Biochemist: The target is the pentacotripeptide-repeat region of a PRORP domain-containing protein from Selaginella moellendorffii.

Target sequence: MPVRNLVSWTSIVAGYAWNGHGQKSTEMFRAMELQGEIPDEISFVNVLTGCSHGGLLRRGWIYFQSMQRDYSLSPGKEHYCCLLDLLARSGRLDDAEDLLASMPFEPDEVACKTVLAACGIYRDLERAIRVADVVLDDNAGSSDCYLLLRNIFCEV

Starting binder sequence: MKKLTKEDLRQFFRFFGDRLSPEDRERLLRILDRVDPDSENYQQLQEIAYYHKGKSGGEFPFLLQ

The predicted pose of the binder on its target:
Amino acid sequence: MPVRNLVSWTSIVAGYAWNGHGQKSTEMFRAMELQGEIPDEISFVNVLTGCSHGGLLRRGWIYFQSMQRDYSLSPGKEHYCCLLDLLARSGRLDDAEDLLASMPFEPDEVACKTVLAACGIYRDLERAIRVADVVLDDNAGSSDCYLLLRNIFCEV
Amino acid sequence: MKKLTKEDLRQFFRFFGDRLSPEDRERLLRILDRVDPDSENYQQLQEIAYYHKGKSGGEFPFLLQ
Repeated sequence: MPVRNLVSWTSIVAGYAWNGHGQKSTEMFRAMELQGEIPDEISFVNVLTGCSHGGLLRRGWIYFQSMQRDYSLSPGKEHYCCLLDLLARSGRLDDAEDLLASMPFEPDEVACKTVLAACGIYRDLERAIRVADVVLDDNAGSSDCYLLLRNIFCEV
Repeated sequence: MKKLTKEDLRQFFRFFGDRLSPEDRERLLRILDRVDPDSENYQQLQEIAYYHKGKSGGEFPFLLQ
């Protein structure tokens, strides 16, 4: 008996999400659910990516919460990073900082860069200092974050 | 251009930190203390001090060389 193709649905959702069709990616995710396919962690990375690129803040929040609530999936590092990017790009810096502080993973350079870049746009030095204190260490991978921090200090 | 010592930068950030809350000052000093003076990340922190020395015209006399 052929199995309904979760791999095929995941590819369709990913294709729309990563090619600037965030709304369509959410429609395909819904169609997958209606067909009885059970989303997995990869399906949620893809739909959250679509939400982030499409600026779909409310839907992104709902999908993130539904992972645990509706599907008993624990959000992973990639899921937190997608939501963080969505919040930061949307100017929700309080929510982004709260998510960064509560996530059960050590933040990496990408997470720090995402929040610091938003702090620079909104001229929020105090938040930048708080975030940098939590997430920055001294390694070669941190150089973009130190540059962003320098730029924020020089703009005040 | 002369490389600032970590103590020079520490003094700069203490003075700059008078414009910040005590908590933010402490955070800033912790950030500085993590960075190896020989790293490229240290250069970014030096650029903050150089920028403000040029802007202030003497507000940070300990940065005179």

Where do they meet?

Structural biologist: On a mostly helical stretch near the target's C-terminus. The binder's helix 2 lies against Ile129, Arg130 and Asp133, the following loop meets Asp138, and helix 3 runs along Tyr146, Arg150 and Phe153. Residues numbered above 100 are always the target's, and the rest are the binder's. The structures and outcomes here, however plausible, are computed rather than measured.

Biochemist: What does D24N+Q44Y+L45F do?

Structural biologist: It ranks level with the start, which remains the running best. In helix 2, Asn24 hydrogen-bonds to Glu126, which Asp24 only grazed. In helix 3, Tyr44 covers Tyr146, Leu147 and Arg150 but lacks Gln44's hydrogen bond to Arg150, while Phe45 reaches Tyr146 better than leucine did. Arg34 loses some contact with Asp133, so gains and losses may cancel.

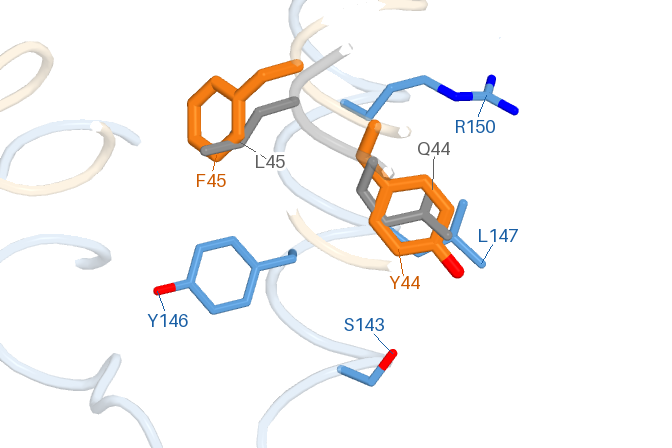
Q44Y+L45F near Tyr146, Leu147 and Arg150, with old side chains gray, new ones orange and target residues blue. Dashes in these pictures mark polar contacts in a single prediction; a bond that most other predictions lack is treated as absent in the text.

Biochemist: And F16Y+L28A+Q43E?

Structural biologist: That ranks far lower, with no reliable placement on the target. Phe16 in helix 1 and Leu28 in helix 2 both rested against Phe153, whereas Gln43 had no stable contact. Adding a hydroxyl and shortening the leucine may spoil that hydrophobic cluster.

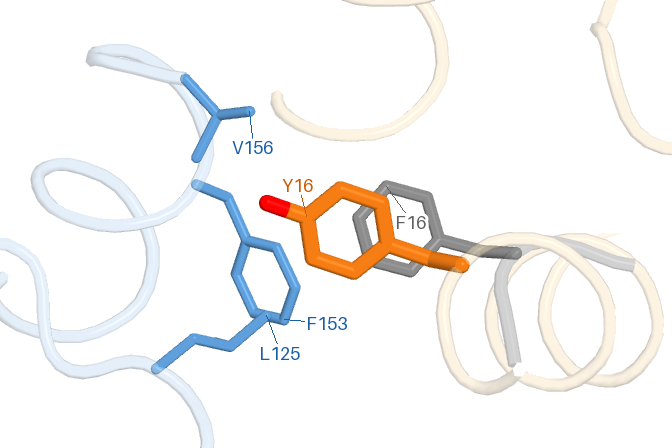
F16Y beside the target's Leu125, Phe153 and Val156.

Biochemist: What about Q44Y+L45F+H52Y?

Structural biologist: This candidate ranks higher and becomes the running best. Tyr44 and Phe45 again meet Tyr146, and farther along helix 3, Tyr52 keeps histidine's hydrogen bond to the Phe153 backbone. Glu47 gains a salt bridge to Arg150. Broad rings plausibly suit this surface, but the same pair gave no net gain alongside D24N, so no single edit can take the credit.

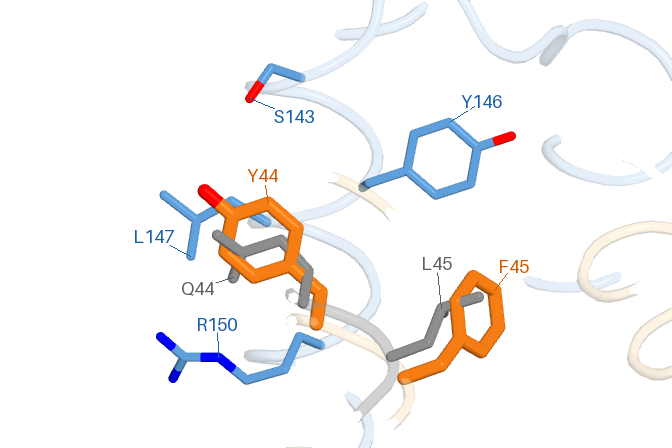
Q44Y+L45F with the target's Ser143, Tyr146, Leu147 and Arg150.

Biochemist: Building on that, R27L+R34N+Y51E?

Structural biologist: It ranks far lower, and the binding mode becomes uncertain. In helix 2, Arg27 lay across Ile129, Arg130 and Asp133, while Arg34 formed a salt bridge to Asp133 and bonded to nearby backbone. Removing two positive charges beside an aspartate is probably costly. The ring of Tyr51, which touched Cys154 from helix 3, goes too.

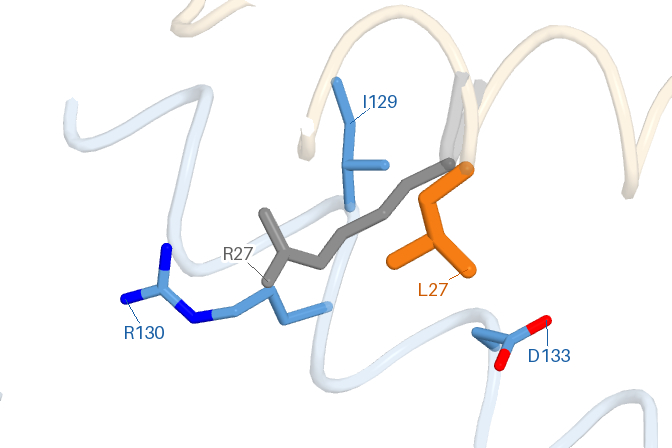
R27L near the target's Ile129, Arg130 and Asp133.

Biochemist: How does F16Y+N41A+Y51H fare?

Structural biologist: Lower than the running best. Tyr16 loses phenylalanine's contact with Phe153. Early in helix 3, Ala41 still touches Tyr146 but cannot make asparagine's hydrogen bond to Asp138. His51 stays on Cys154 and adds a backbone hydrogen bond, so the first two edits look likelier causes.

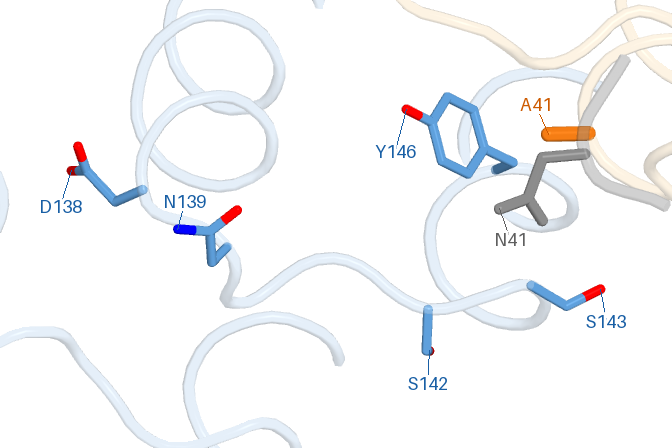
N41A among the target's Asp138, Asn139, Ser143 and Tyr146.

Biochemist: Take M1R+D24N+L28V.

Structural biologist: The ranking is essentially unchanged, and the edits are not kept. Asn24 again bonds to Glu126, and Val28 touches Ile129 as well as Phe153. The N-terminal residue makes no lasting contact either way. The added contacts bring no net benefit, and the structure does not show why.

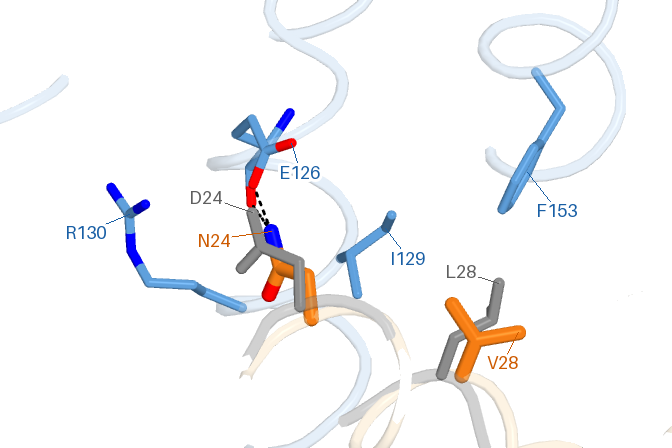
D24N+L28V near the target's Glu126, Ile129 and Phe153.

Biochemist: What happens with R27K+R30K+Y44L?

Structural biologist: It ranks far lower, although both helix 2 charges are preserved. Lys27 no longer reaches Ile129, and Lys30 loses arginine's salt bridge to Asp133. Leu44 meets the same three residues as tyrosine. Arginine's reach and broad guanidinium group may matter here beyond charge alone.

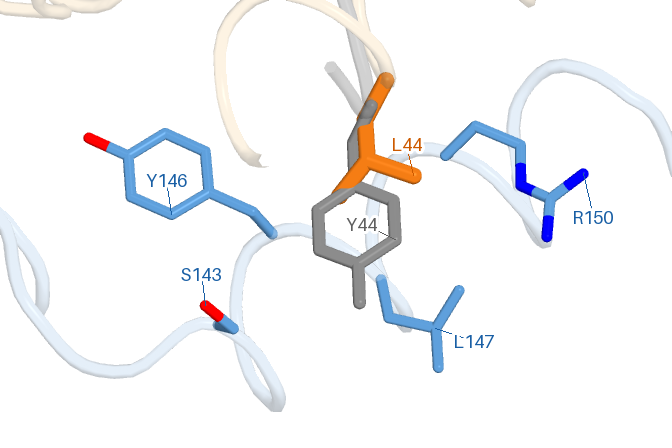
Y44L against the target's Tyr146, Leu147 and Arg150.

Biochemist: And N41D+Y44F+Y52F?

Structural biologist: Far lower, with no trustworthy pose. Asn41 donated a hydrogen bond to Asp138, and aspartate would replace that donor with a repelling charge. Both tyrosines also lose their hydroxyls, which at position 52 probably removes the bond to the Phe153 backbone.

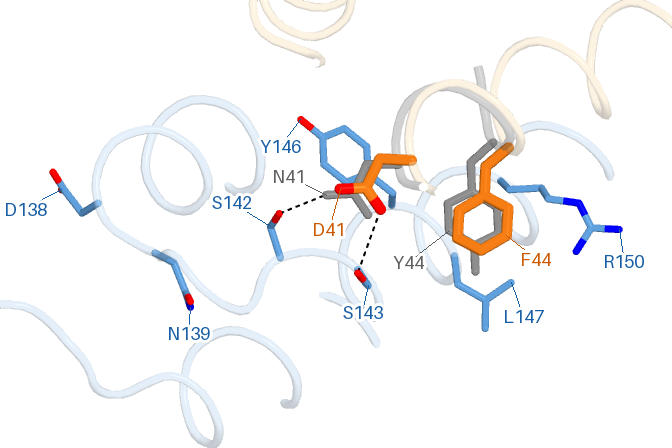
N41D+Y44F near the target's Asp138, Tyr146 and Arg150.

Biochemist: Where does L28I+G54E+L64F land?

Structural biologist: It ranks higher, and all three edits carry into the new running best. Ile28 sits against Phe153 just as leucine did. Position 54 in helix 3 and position 64 in the tail have no consistent target contact before or after. The contacts do not explain this gain.

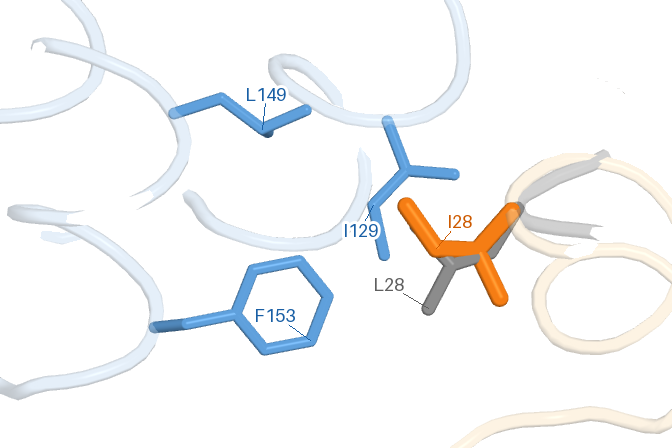
L28I with the target's Ile129, Leu149 and Phe153.

Biochemist: From there, R27Y+I28L+Y51W?

Structural biologist: The candidate ranks far lower and cannot be placed with confidence. Leu28 was compatible with earlier poses, so suspicion falls on the others. Tyr27 gives up the flexible, positive side chain beside Asp133, and Trp51 brings a bulkier ring to the position facing Cys154.

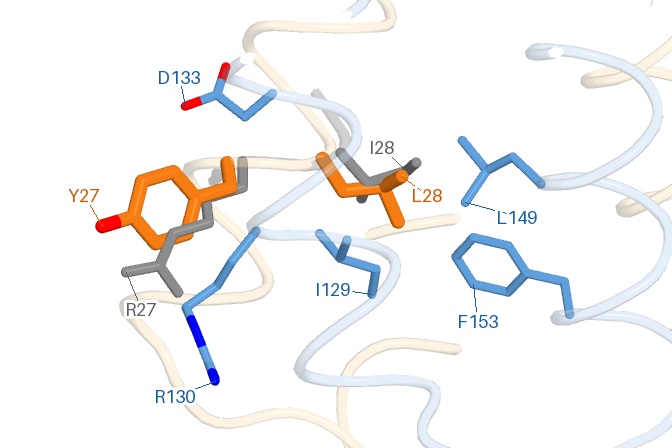
R27Y+I28L near the target's Ile129, Asp133 and Phe153.

Biochemist: What of V35R+N41D+E47N?

Structural biologist: This ranks far lower too, without a dependable pose. Val35, in the loop, nestled against Asp138 and Tyr146, where arginine may be too large. Asp41 again puts acid beside acid, and neutral Asn47 cannot keep the helix 3 salt bridge to Arg150.

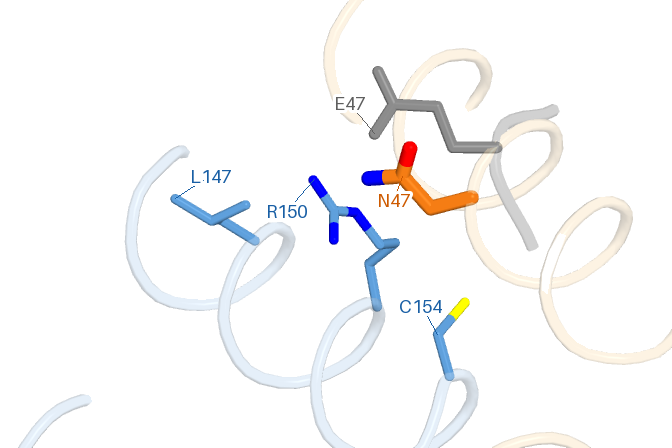
E47N laid onto the earlier design's pose, near Leu147, Arg150 and Cys154.

Biochemist: How about F13L+R19K+Y52T?

Structural biologist: It ranks lower. In helix 1, Leu13 misses the contact Phe13 made with Phe153, and Thr52 loses the hydrogen bond to that residue's backbone. Both are probably too short. Lys19, in a loop, gains a bond to the Val156 backbone that arginine lacked, apparently without compensating.

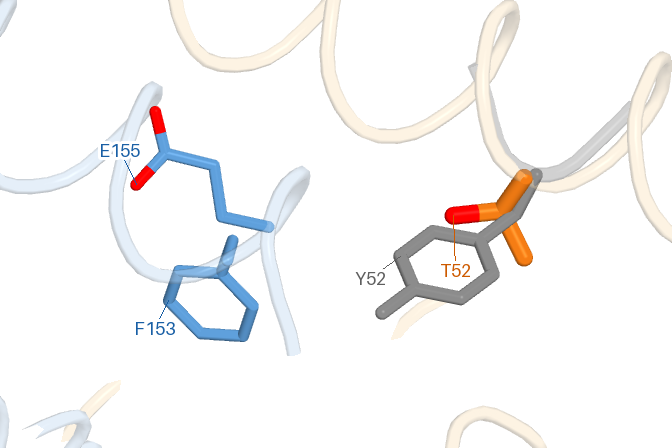
Y52T beside the target's Phe153 and Glu155.

Biochemist: And R34N+E40L+N41L?

Structural biologist: The ranking is far lower, and no convincing complex emerges. Arg34 held Asp133 and the Leu136 backbone. At the start of helix 3, Glu40 bonded to Ser143, and Asn41 to Asp138 and the Asn139 backbone. Leucine side chains cannot make those bonds, and Asn34 cannot form a salt bridge, so much of the polar network is presumably lost.

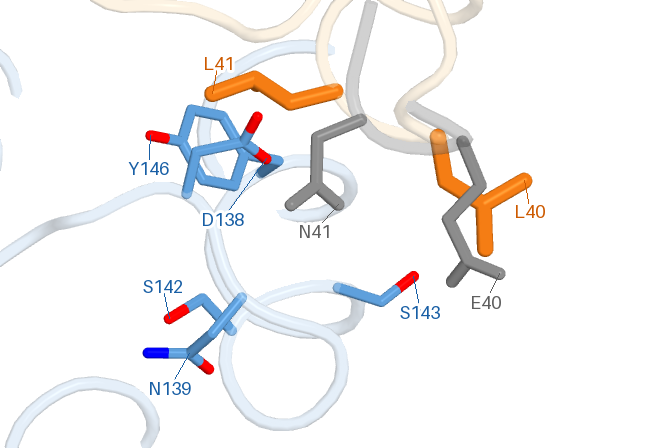
E40L+N41L laid onto the earlier design's pose, near Asp138, Asn139 and Ser143.

Biochemist: What comes of F13G+R27F+Y52F?

Structural biologist: It ranks far lower, with the pose in doubt. Gly13 removes a ring from Phe153 and may destabilize helix 1. Phe52 has no side-chain donor for the Phe153 backbone, and Phe27 offers Asp133 no positive charge. Any of these could contribute.

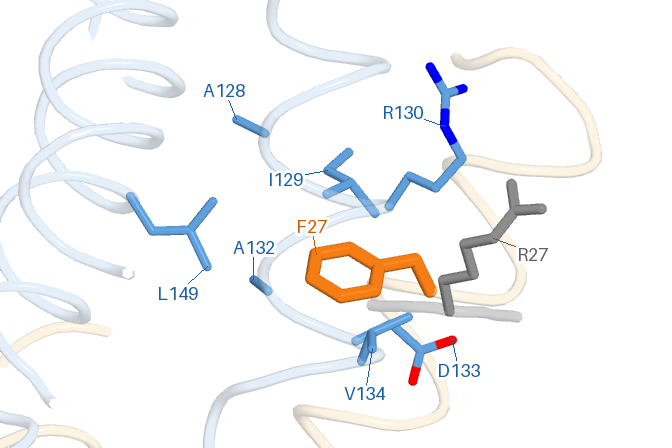
R27F laid onto the earlier design's pose, near Ile129, Arg130 and Asp133.

Biochemist: Consider E40D+Y44R+E47I.

Structural biologist: Far lower, and its position on the target is unresolved. Tyr44 and Glu47 both lay against Arg150. The edits put a positive charge beside that arginine while removing its salt-bridge partner, a likely electrostatic penalty. Asp40 also shortens the side chain that reached Ser143.

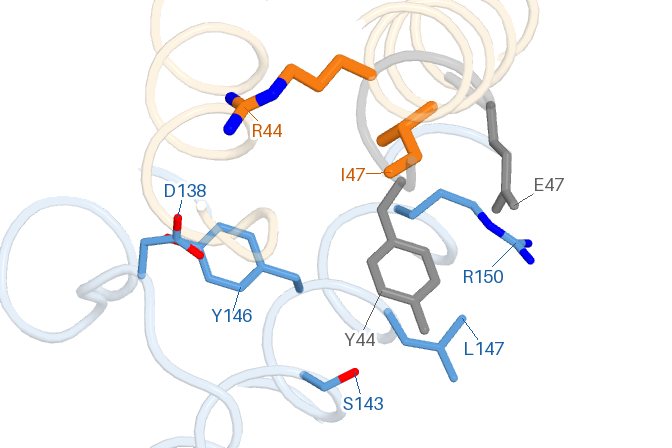
Y44R+E47I laid onto the earlier design's pose, near Tyr146, Leu147 and Arg150.

Biochemist: What about I31E+V35L+D36E?

Structural biologist: That ranks far lower, again lacking a reliable pose. Ile31 in helix 2 fitted against Ala132 and Asp133, where glutamate would probably be repelled. Leu35 adds bulk by Asp138 and Tyr146. Asp36 bonded to Asp138 through its own backbone, so lengthening its side chain has a less obvious effect.

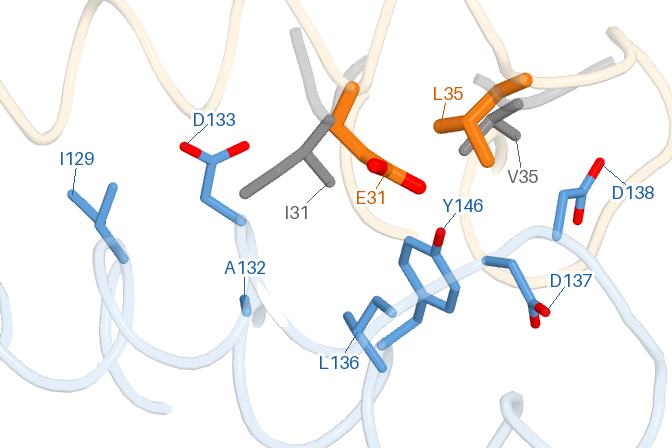
I31E+V35L laid onto the earlier design's pose, near Ala132, Asp133, Asp138 and Tyr146.

Biochemist: And E40D+N41G+Y44N?

Structural biologist: It ranks far lower, though it does keep a pose. Asp40 still bonds to Ser143, and Asn44 touches the same residues as tyrosine, presumably covering less of them. Gly41 loses the bonds to Asp138 and Asn139 and only brushes Tyr146, the clearest loss here.

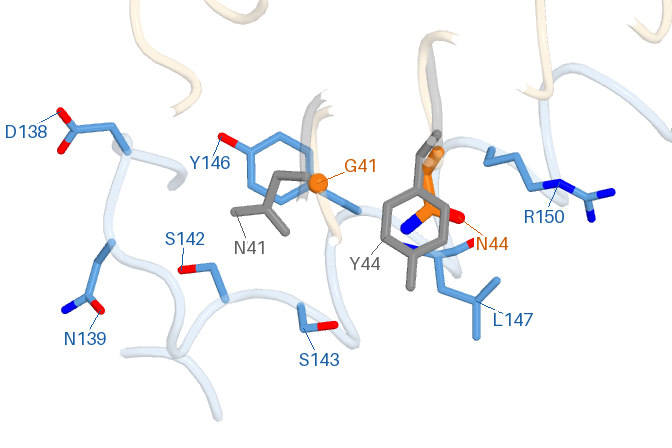
N41G+Y44N near the target's Asp138, Asn139, Tyr146 and Arg150.

Biochemist: How does I28L+Y44S+P61D compare?

Structural biologist: It ranks lower. Ser44 still meets Tyr146 and Arg150 but falls short of Leu147, which suggests that size helps there. Leu28 stays on Phe153, though Phe13 slips off it. Position 61, in the tail, holds no steady contact as either residue.

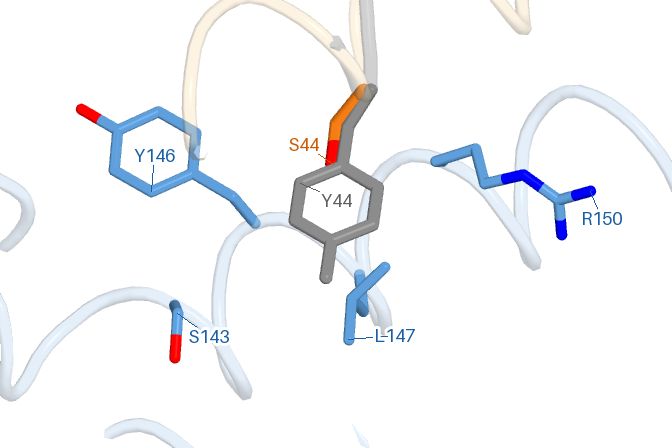
Y44S with the target's Tyr146, Leu147 and Arg150.

Biochemist: And R27Y+N41D+Y51R?

Structural biologist: This ranks far lower, with no settled binding mode. Tyr27 removes a positive charge near Asp133, and Asp41 brings a negative one to Asp138. Arg51 replaces the ring that touched Cys154 and bonded to its backbone. Their separate costs cannot be told apart.

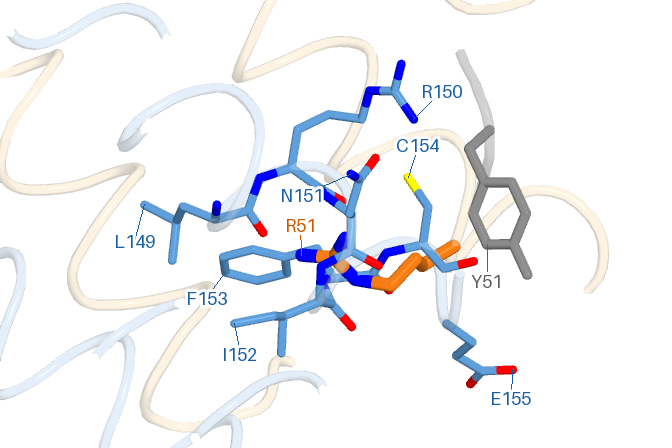
Y51R laid onto the earlier design's pose, near Arg150, Phe153 and Cys154.

Biochemist: Which design is best overall?

Structural biologist: The one carrying L28I+Q44Y+L45F+H52Y+G54E+L64F. It ranks higher than the start, and its interface is predicted with confidence.

Final binder sequence: MKKLTKEDLRQFFRFFGDRLSPEDRERILRILDRVDPDSENYQYFQEIAYYYKEKSGGEFPFLFQ

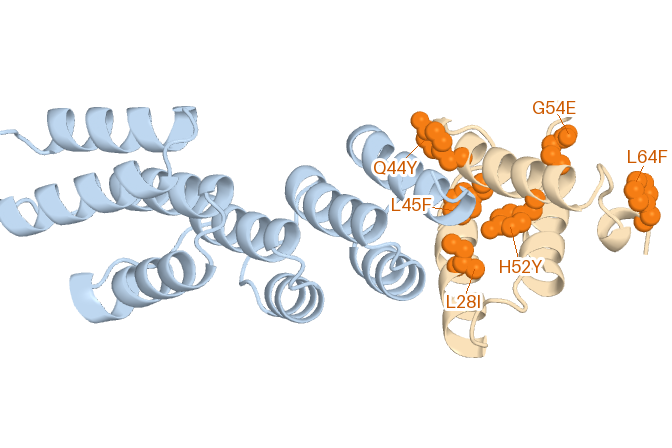
The final complex, with the target pale blue, the binder pale orange and side chains that differ from the start as orange spheres.

Biochemist: So what does this target want from a binder?

Structural biologist: The predictions favor a mixed surface, though with edits always made in groups, each position's role is an inference. Around the target's Asp133, they favor arginines at binder positions 27, 30 and 34, with hydrophobic Ile31 among them. At Asp138, they favor compact Val35 and a neutral hydrogen-bond donor, Asn41. Every candidate that replaced Arg27 or Asn41 ranks lower or far lower.

Along Tyr146, Leu147 and Arg150, the preferred set is aromatic Tyr44 and Phe45, with Glu47 to pair with the arginine. Phe153 is best served by hydrophobic Phe13, Ile28 and Ile48, plus a long donor such as Tyr52 for its backbone, while Tyr51 covers Cys154.

The predictions argue against acids facing Asp133 or Asp138, a positive charge facing Arg150, and trimming the side chains around Phe153 too far. They also caution against assuming that lysine can stand in for arginine, or that an extra hydrogen bond, such as Asn24's to Glu126, will raise predicted affinity.